How does a small protein get a grip on a patch that is largely greasy but has polar groups running through it? Nonpolar side chains gain from being buried, while an amide or a carboxylate that loses its water needs a new partner. That is the problem posed by this mostly helical site on a bacterial inosine/uridine-preferring nucleoside hydrolase domain-containing protein. The structures and effects I describe come from a computer model, and real binding may differ.

Here is the target: MQQCYVMGGAAATIGNITPAAEYNIWVDPEAARIVFHSGLPILMVGWEHCRGKAALDAADMKHVRSFRTPLADFTLDCNAAALKAATEWLGDPGLTLPDPVTMSIALDPSVCTERAKHFVDVETASDLTRGMTVVDRHGVLNKEPNIEVCWAIDVDKWKRALYQVLR

And here is our starting binder, a 68-residue miniprotein: MSVDVIIEPSPGGIRLIVDVDDRRLMIYDSRTGELEIPDRLTDAEMLIVSLGLQARRNIEQYEARRER

The binder lays a long helix across the site, with L47 and L51 against target residues such as P100 and with its strands beside the target's L71 and F74. Each design mutates the best binder so far, which I'll call the baseline.

We begin with M1R, at the binder's N-terminus, where methionine makes no steady contact. According to the prediction, M1R makes the binder no better or worse at holding the target. The arginine hydrogen-bonds to the backbone of the target's V165, but such a peripheral bond probably gains little over one to water. The baseline stays.

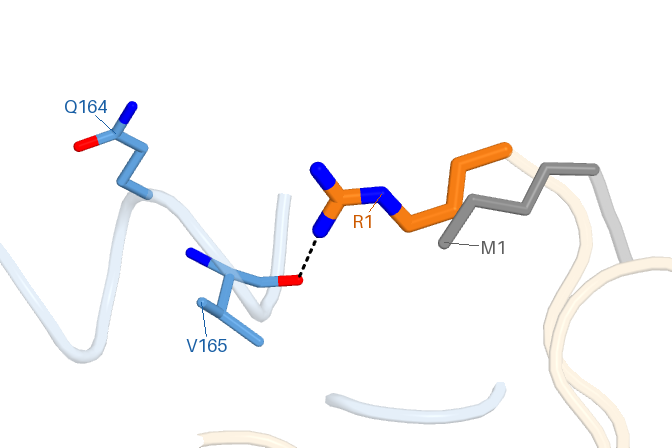
M1R near the target's Q164 and V165, with the old side chain in gray, the new one in orange and target residues in blue. Only one of the repeated predictions is pictured each time, with dashes for its possible hydrogen bonds; the description keeps to bonds found in a majority of the models.

Next is V3Y/Q61V. V3, on the first strand, rests on the target's L71, and Q61, on the helix, rests on the target's Y23. The binder bearing both mutations is predicted to engage the target about as tightly as the baseline does. Each new side chain keeps its predecessor's partner, which may be why so little changes. Neither is kept.

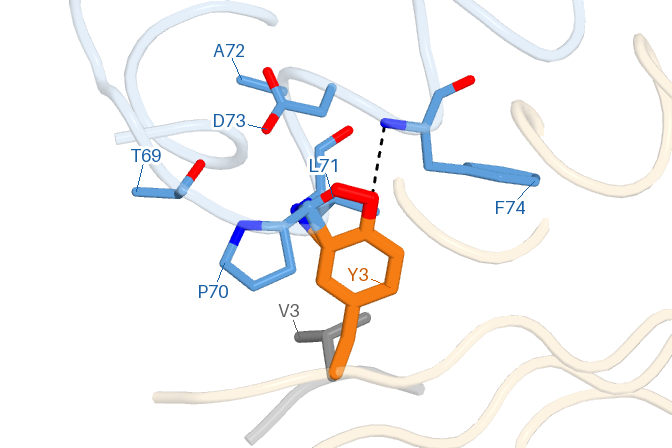
V3Y beside the target's stretch from T69 to F74.

Now consider V5P, on that same strand, where valine touches the target's F74. Predicted binding after V5P is better than the baseline's. Proline meets the target's P70 and L71 as well as F74, and the binder's I7 also settles against F74. The compact ring seems to suit this nonpolar ridge, although the binder's Q54 gives up some contacts. V5P joins the baseline.

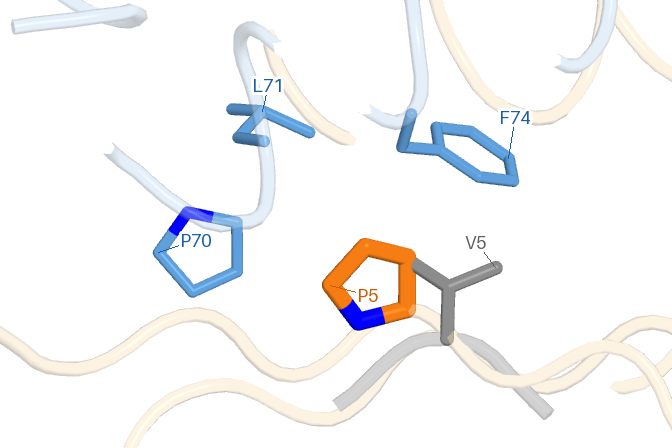
V5P with the target's P70, L71 and F74.

L53R/A55S changes the helix, where L53 only grazes the target's D99 and A55 sits against its F74 and C78. The computed verdict on this pair is strongly unfavorable. Arginine still hardly reaches D99, while serine trades alanine's packing for a hydrogen bond to the target's N79, and the binder's I7 leaves F74. Lost nonpolar contact may be the cost, but we cannot separate the mutations, and both are dropped.

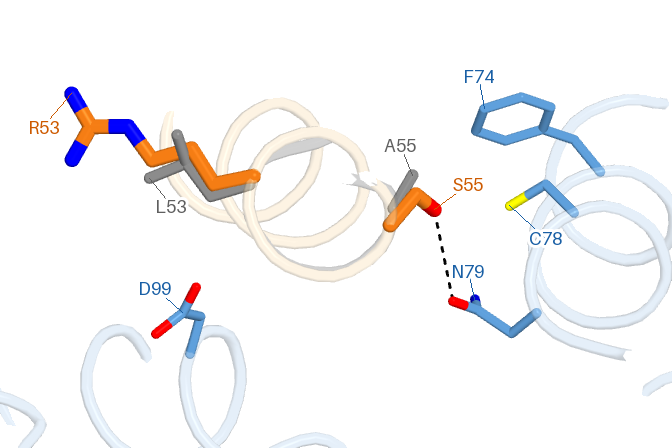
L53R/A55S with the target's F74, C78, N79 and D99.

Take G52M/Q54F, also on the helix. G52 has no steady contact, while Q54 lies against the target's L97 and P100 and hydrogen-bonds to the backbone of its D99. For this variant, we'd expect binding to be stronger than the baseline's. Methionine reaches the target's L71 and F74, and phenylalanine spreads across its N79, A82, L97, P98 and D99. The added burial plausibly outweighs the lost hydrogen bond, though the credit belongs to the pair. The baseline now carries V5P/G52M/Q54F.

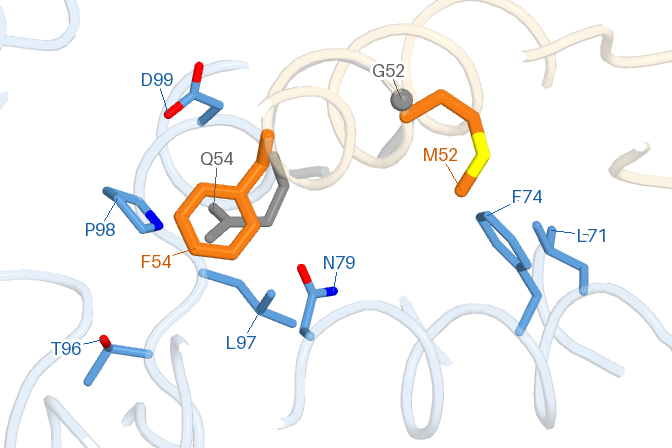
G52M/Q54F with the target's L71, F74, N79 and T96 through D99.

In M1R/I6A, the original methionine just brushes the target's V165, and I6, on the first strand, has no steady contact. I'd call this design a heavy loser for predicted binding. Arginine hydrogen-bonds to the backbone of the target's Q164 and V165, and alanine touches nothing. Farther off, the binder's N58 loses the target's C78, and its R65 loses the backbone of D77. Perhaps I6 supports the binder's fold, but the contacts don't establish a cause. We keep the baseline.

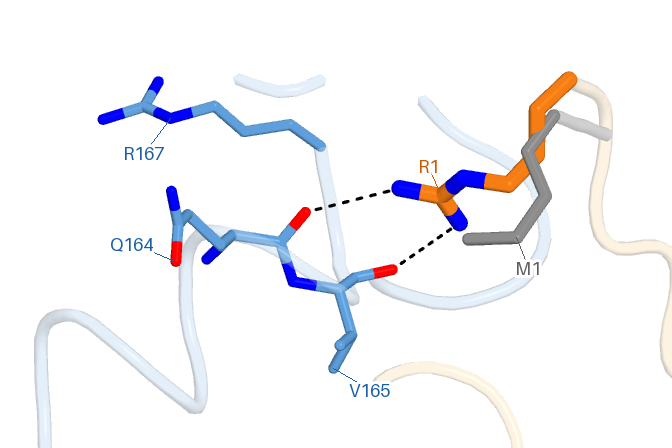
M1R near the target's Q164, V165 and R167.

L47Y/S50V takes us back to the helix. L47 nestles among the target's P100, M103, A161 and V165, and S50 touches M103. According to the prediction, the pair makes the binder much worse at holding the target. Yet tyrosine makes broad contact, hydrogen-bonding to the target's S104 and P100 backbone, and valine touches D99 and M103. Meanwhile the binder's M46, I48 and L51 each lose a nonpolar partner. The bulky ring may be unseating its neighbors, though valine could contribute. We discard both.

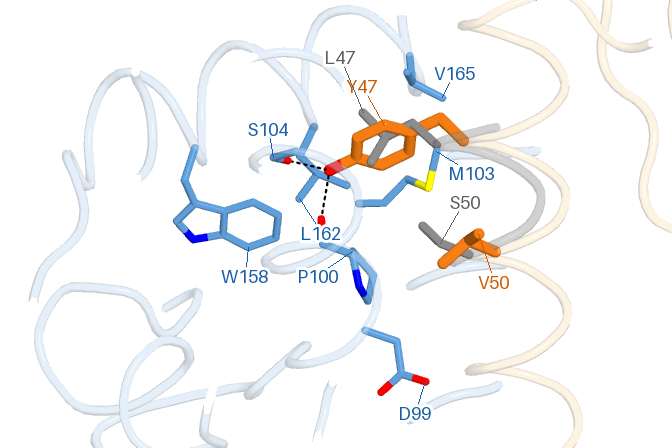
L47Y/S50V among the target's D99, P100, M103, S104, W158, L162 and V165.

Farther along the helix comes Y62E. In the baseline, this tyrosine covers the target's F74, D77 and C78. The binder bearing Y62E is modelled to engage the target far less tightly. Glutamate finds no steady partner, and the binder's N58 and R65 lose their contacts with C78 and D77. A carboxylate is presumably a poor substitute for a ring over nonpolar surface, especially beside an aspartate. Tyrosine stays.

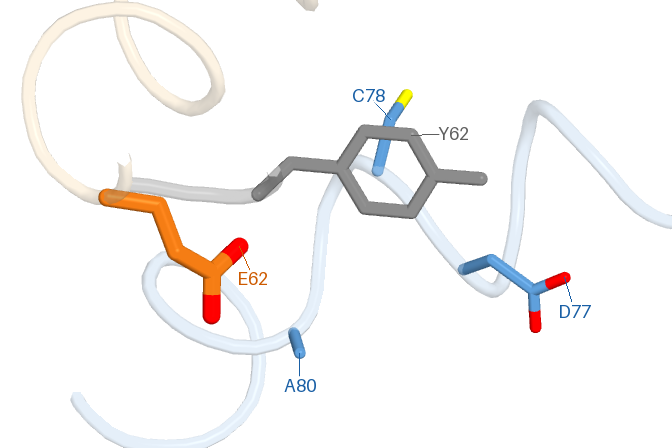
Y62E near the target's D77, C78 and A80, with the old binder laid onto the new pose.

What about R57I? This helix arginine lies along the target's Y23 and hydrogen-bonds to its N24. Predicted binding after R57I is far worse than the baseline's. Isoleucine makes no steady contact at all. The position seems to need both reach and a hydrogen-bond donor, which arginine supplies, so we keep it.

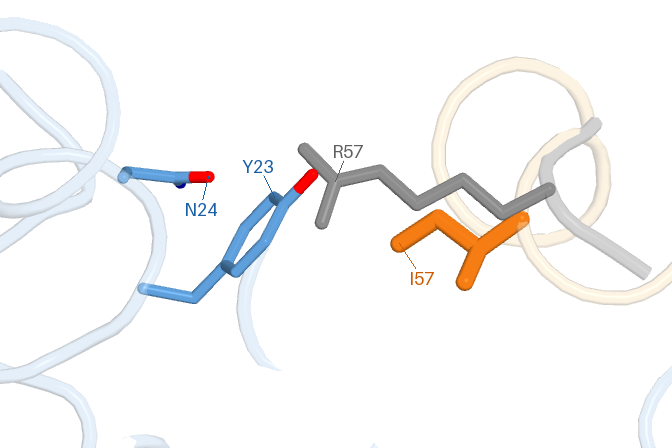
R57I with the target's Y23 and N24.

M1R/L47M pairs the terminal methionine, at the fringe of the target's V165, with the leucine amid the target's P100, M103, A161 and V165. The computed effect on binding is unfavorable. Arginine again bonds to the V165 backbone, while the new methionine shifts from P100 and A161 toward the target's S104 and L107. The binder's L51 and M52 lose some packing too. This design alone cannot tell us which mutation matters, and neither is carried forward.

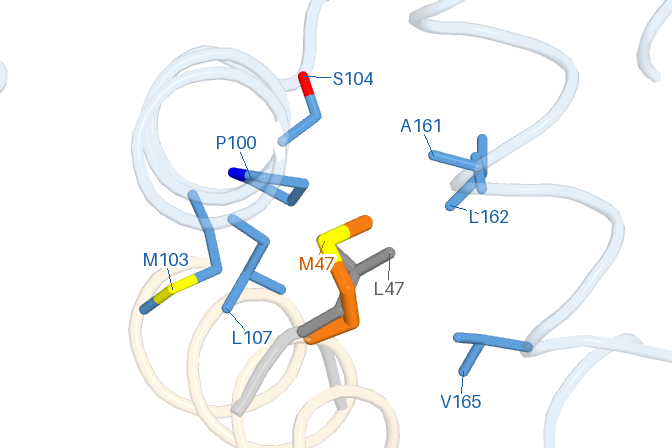
L47M with the target's P100, M103, S104, L107, A161, L162 and V165.

Then we have I14R/F54D. I14, on the second strand, has no steady target contact, whereas F54 spans the target's N79, A82 and L97 through D99. For this variant, we'd expect binding to be much weaker than the baseline's. Arginine stays clear of the target. Aspartate hydrogen-bonds to the backbone of the target's D99, but it loses N79 and A82 and sits close to D99's own negative charge. Repulsion and lost burial are likely culprits, though I14R might also disturb the fold. The baseline stands.

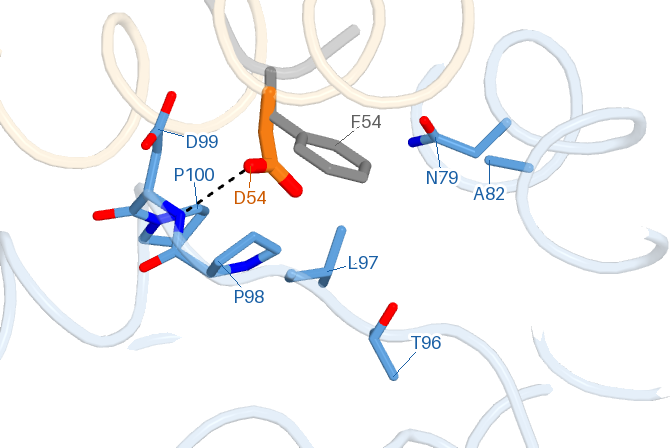
F54D with the target's N79, A82 and T96 through P100.

R57F/Q61R alters the helix arginine that holds the target's Y23 and N24, along with a glutamine that now only skims the target's A81. I'd call it a loser for predicted binding. The new arginine rests on A81, but phenylalanine finds no steady partner. As with isoleucine, a nonpolar side chain at 57 apparently cannot replace arginine's contacts, although the share due to Q61R is unknown. Both are set aside.

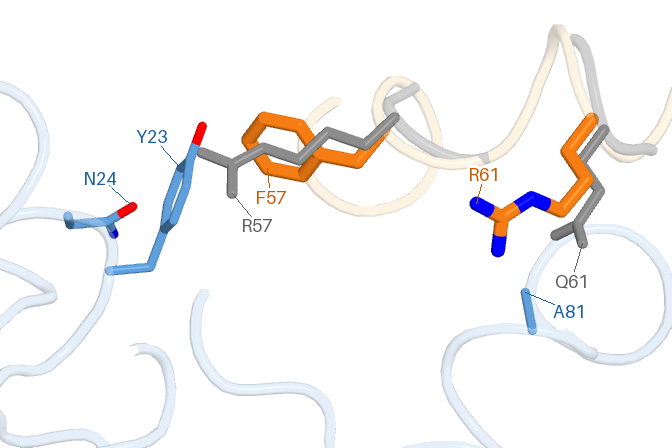
R57F/Q61R with the target's Y23, N24 and A81.

L47F/F54R changes the leucine beside the target's P100 and M103 and the phenylalanine over its L97, P98 and D99. According to the prediction, this makes the binder far worse at holding the target. F47 reaches deeper, to the target's W158 and L162, but the binder's I48 and L51 lose packing, much as they did beside tyrosine. R54 offers only a hydrogen bond to the backbone of the target's T96. Crowding at 47, lost burial at 54, or both could be responsible, and we keep neither mutation.

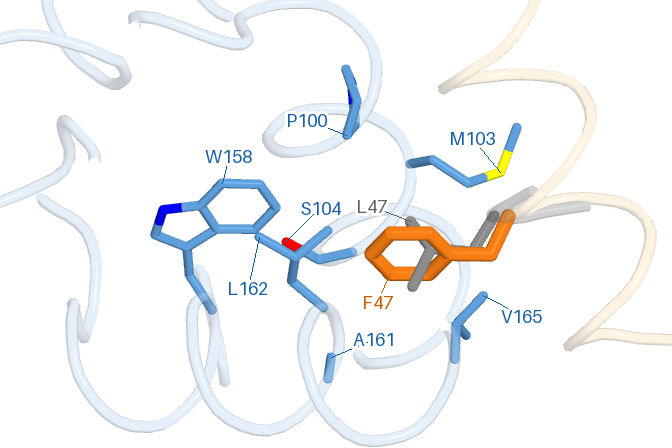
L47F with the target's P100, M103, S104, W158, A161, L162 and V165.

With V3T/Y62M, we change the strand valine on the target's L71 and the helix tyrosine on its F74, D77 and C78. The binder bearing them is predicted to engage the target much less tightly than the baseline does. Neither new residue makes steady contact, and the binder's P5 comes away from the target's P70 and L71. Being nonpolar may not be enough at 62 without a flat ring, though V3T clouds that reading. The baseline is unchanged.

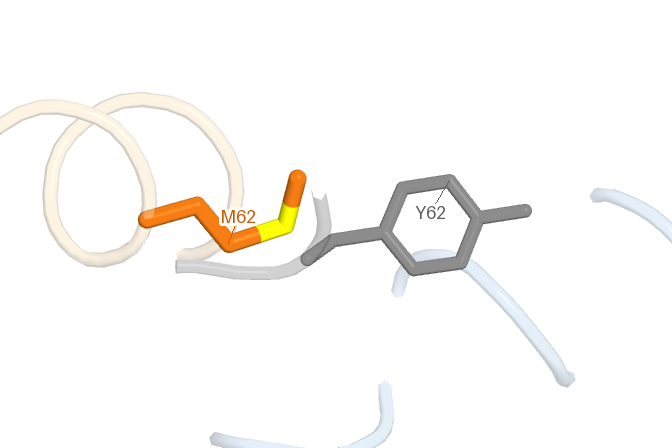
Y62M, with the old binder laid onto the new pose and no target residue near enough to draw.

Now M1R returns by itself, on the present baseline, where methionine lightly touches the target's V165. Predicted binding after this mutation is worse than the baseline's. Arginine merely grazes the target's Q164 and V165, and the binder's N58 and R65 lose their contacts with C78 and D77. The local contacts don't explain why a mutation that was neutral in the starting binder costs something here. Methionine stays.

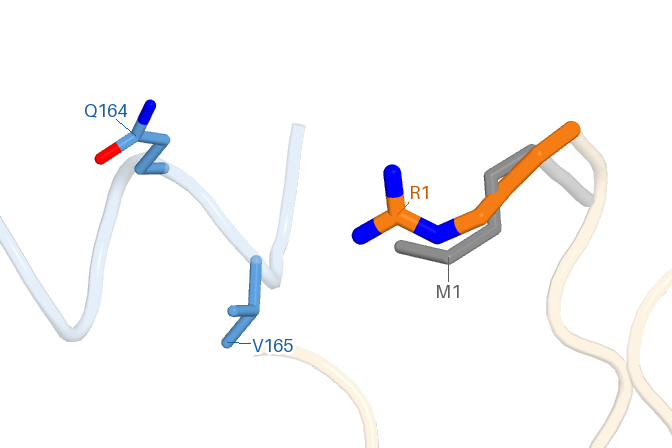
M1R beside the target's Q164 and V165.

We also have L47M alone, replacing the leucine among the target's P100, M103, A161 and V165. The computed verdict is essentially no effect. Methionine touches the target's M103, S104, L107 and V165, and the neighboring binder residues lose some contacts and gain others. A flexible nonpolar chain seems acceptable here, which points to M1R as the likelier liability in their earlier pairing. With nothing gained, leucine remains.

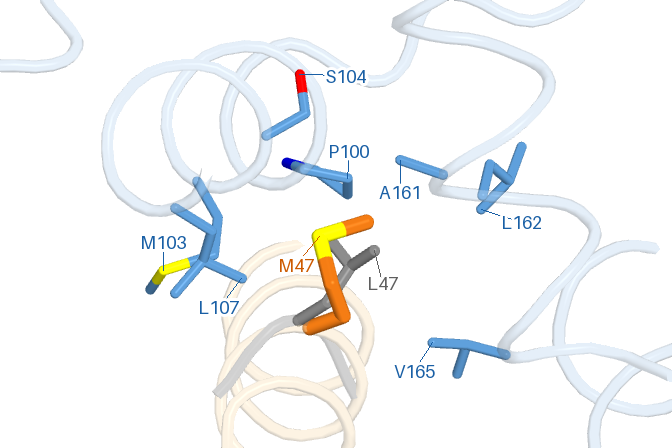
L47M amid the target's P100, M103, S104, L107, A161, L162 and V165.

D43R/R65F works on opposite ends of the helix. D43 leans on the target's L107, and R65 hydrogen-bonds to the backbone of the target's D77. For this variant, we'd expect weaker binding than the baseline's. R43 keeps the L107 contact and adds a bond to its backbone, while F65 has no steady partner. The new bond may not repay the lost one, but neither mutation is tested alone, and neither is adopted.

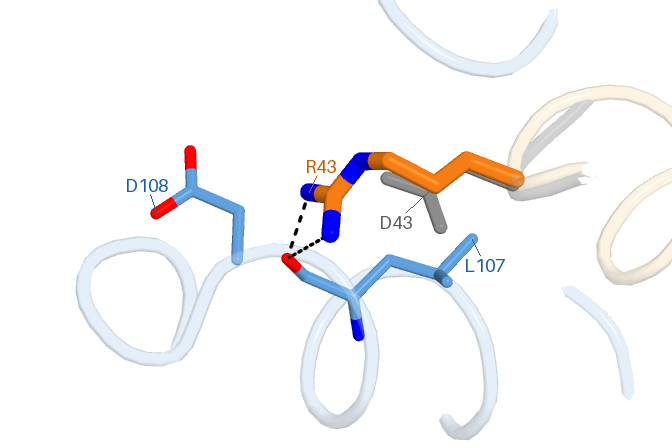
D43R with the target's L107 and D108.

Consider N58V, where the helix asparagine touches the target's C78 and hydrogen-bonds to its N79. I'd call N58V a clear loser, by a wide margin, for predicted binding. Valine touches the target's A82 instead, and the binder's P5 and M52 both leave the target's L71. Even a new salt bridge from the binder's R57 to the target's D99 doesn't compensate. The amide probably helps hold the helix in register, and we retain it.

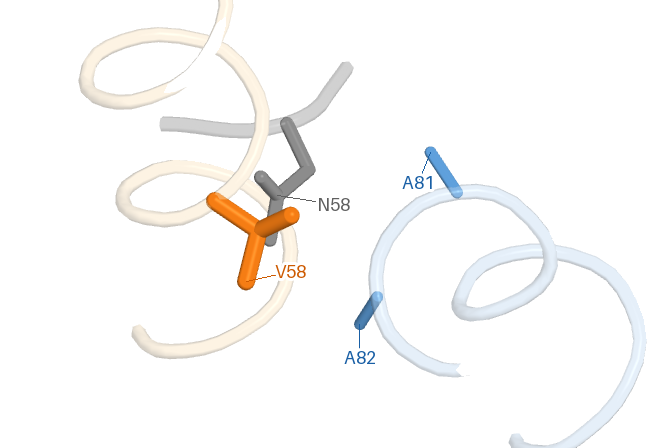
N58V near the target's A81 and A82, with the old binder laid onto the new pose.

L51F/F54Y changes the middle of the helix, where L51 sits against the target's T75, L97 and P100, and F54 against its N79, A82 and L97 through D99. According to the prediction, the pair makes the binder much worse at holding the target. The model cannot place this binder reliably, so there are no new contacts to trust. Extra bulk in a snug region is only a guess at the cause, and both mutations are dropped.

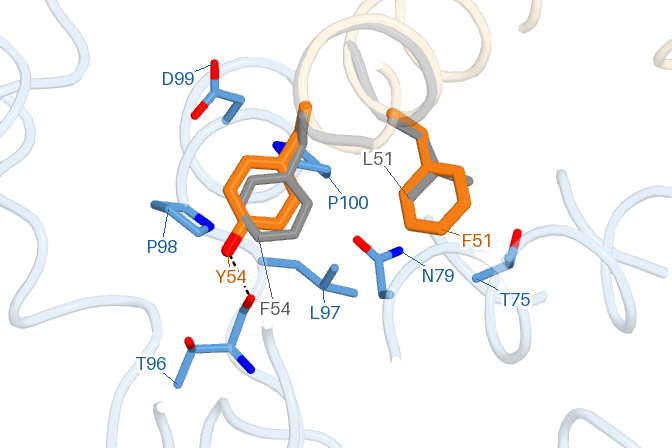
L51F/F54Y with the target's T75, N79 and T96 through P100.

The best design overall is therefore V5P/G52M/Q54F, which has a confidently modelled interface and is predicted to bind far better than the starting binder.

Here is its sequence: MSVDPIIEPSPGGIRLIVDVDDRRLMIYDSRTGELEIPDRLTDAEMLIVSLMLFARRNIEQYEARRER

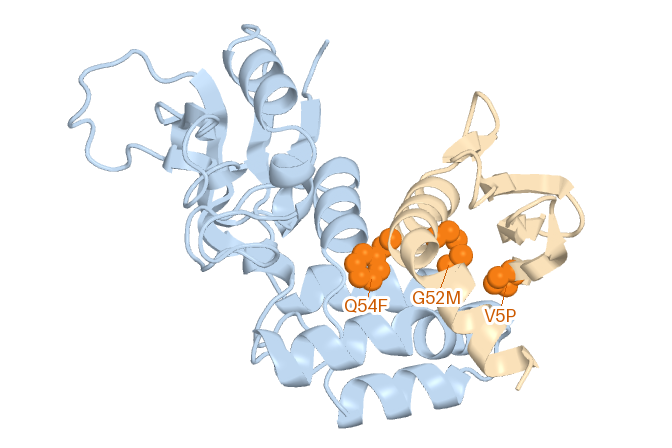
The final complex, with the target in pale blue, the binder in pale orange and the side chains changed by V5P/G52M/Q54F as orange spheres.

So what does this target want? The predictions favor well-fitted nonpolar cover. On the binder, that means proline at 5 and methionine at 52 over the target's ridge around L71 and F74, phenylalanine at 54 over its L97 and P98, and tyrosine at 62 over its F74 and C78. Beside the target's P100 and M103, they favor leucine or methionine at 47, with leucine kept at 51. They also favor specific polar partners: arginine at 57 for the target's Y23 and N24, asparagine at 58 for its N79 and, less certainly, arginine at 65 for its D77 backbone.

They argue against an acid at 62 and against nonpolar replacements at 57 or 58. More tentatively, since these came with other mutations, they disfavor a charge at 54 and rings at 47 or 51. Extra hydrogen bonds at the rim bring no predicted gain in these designs, so judge each new contact together with what its neighbors give up.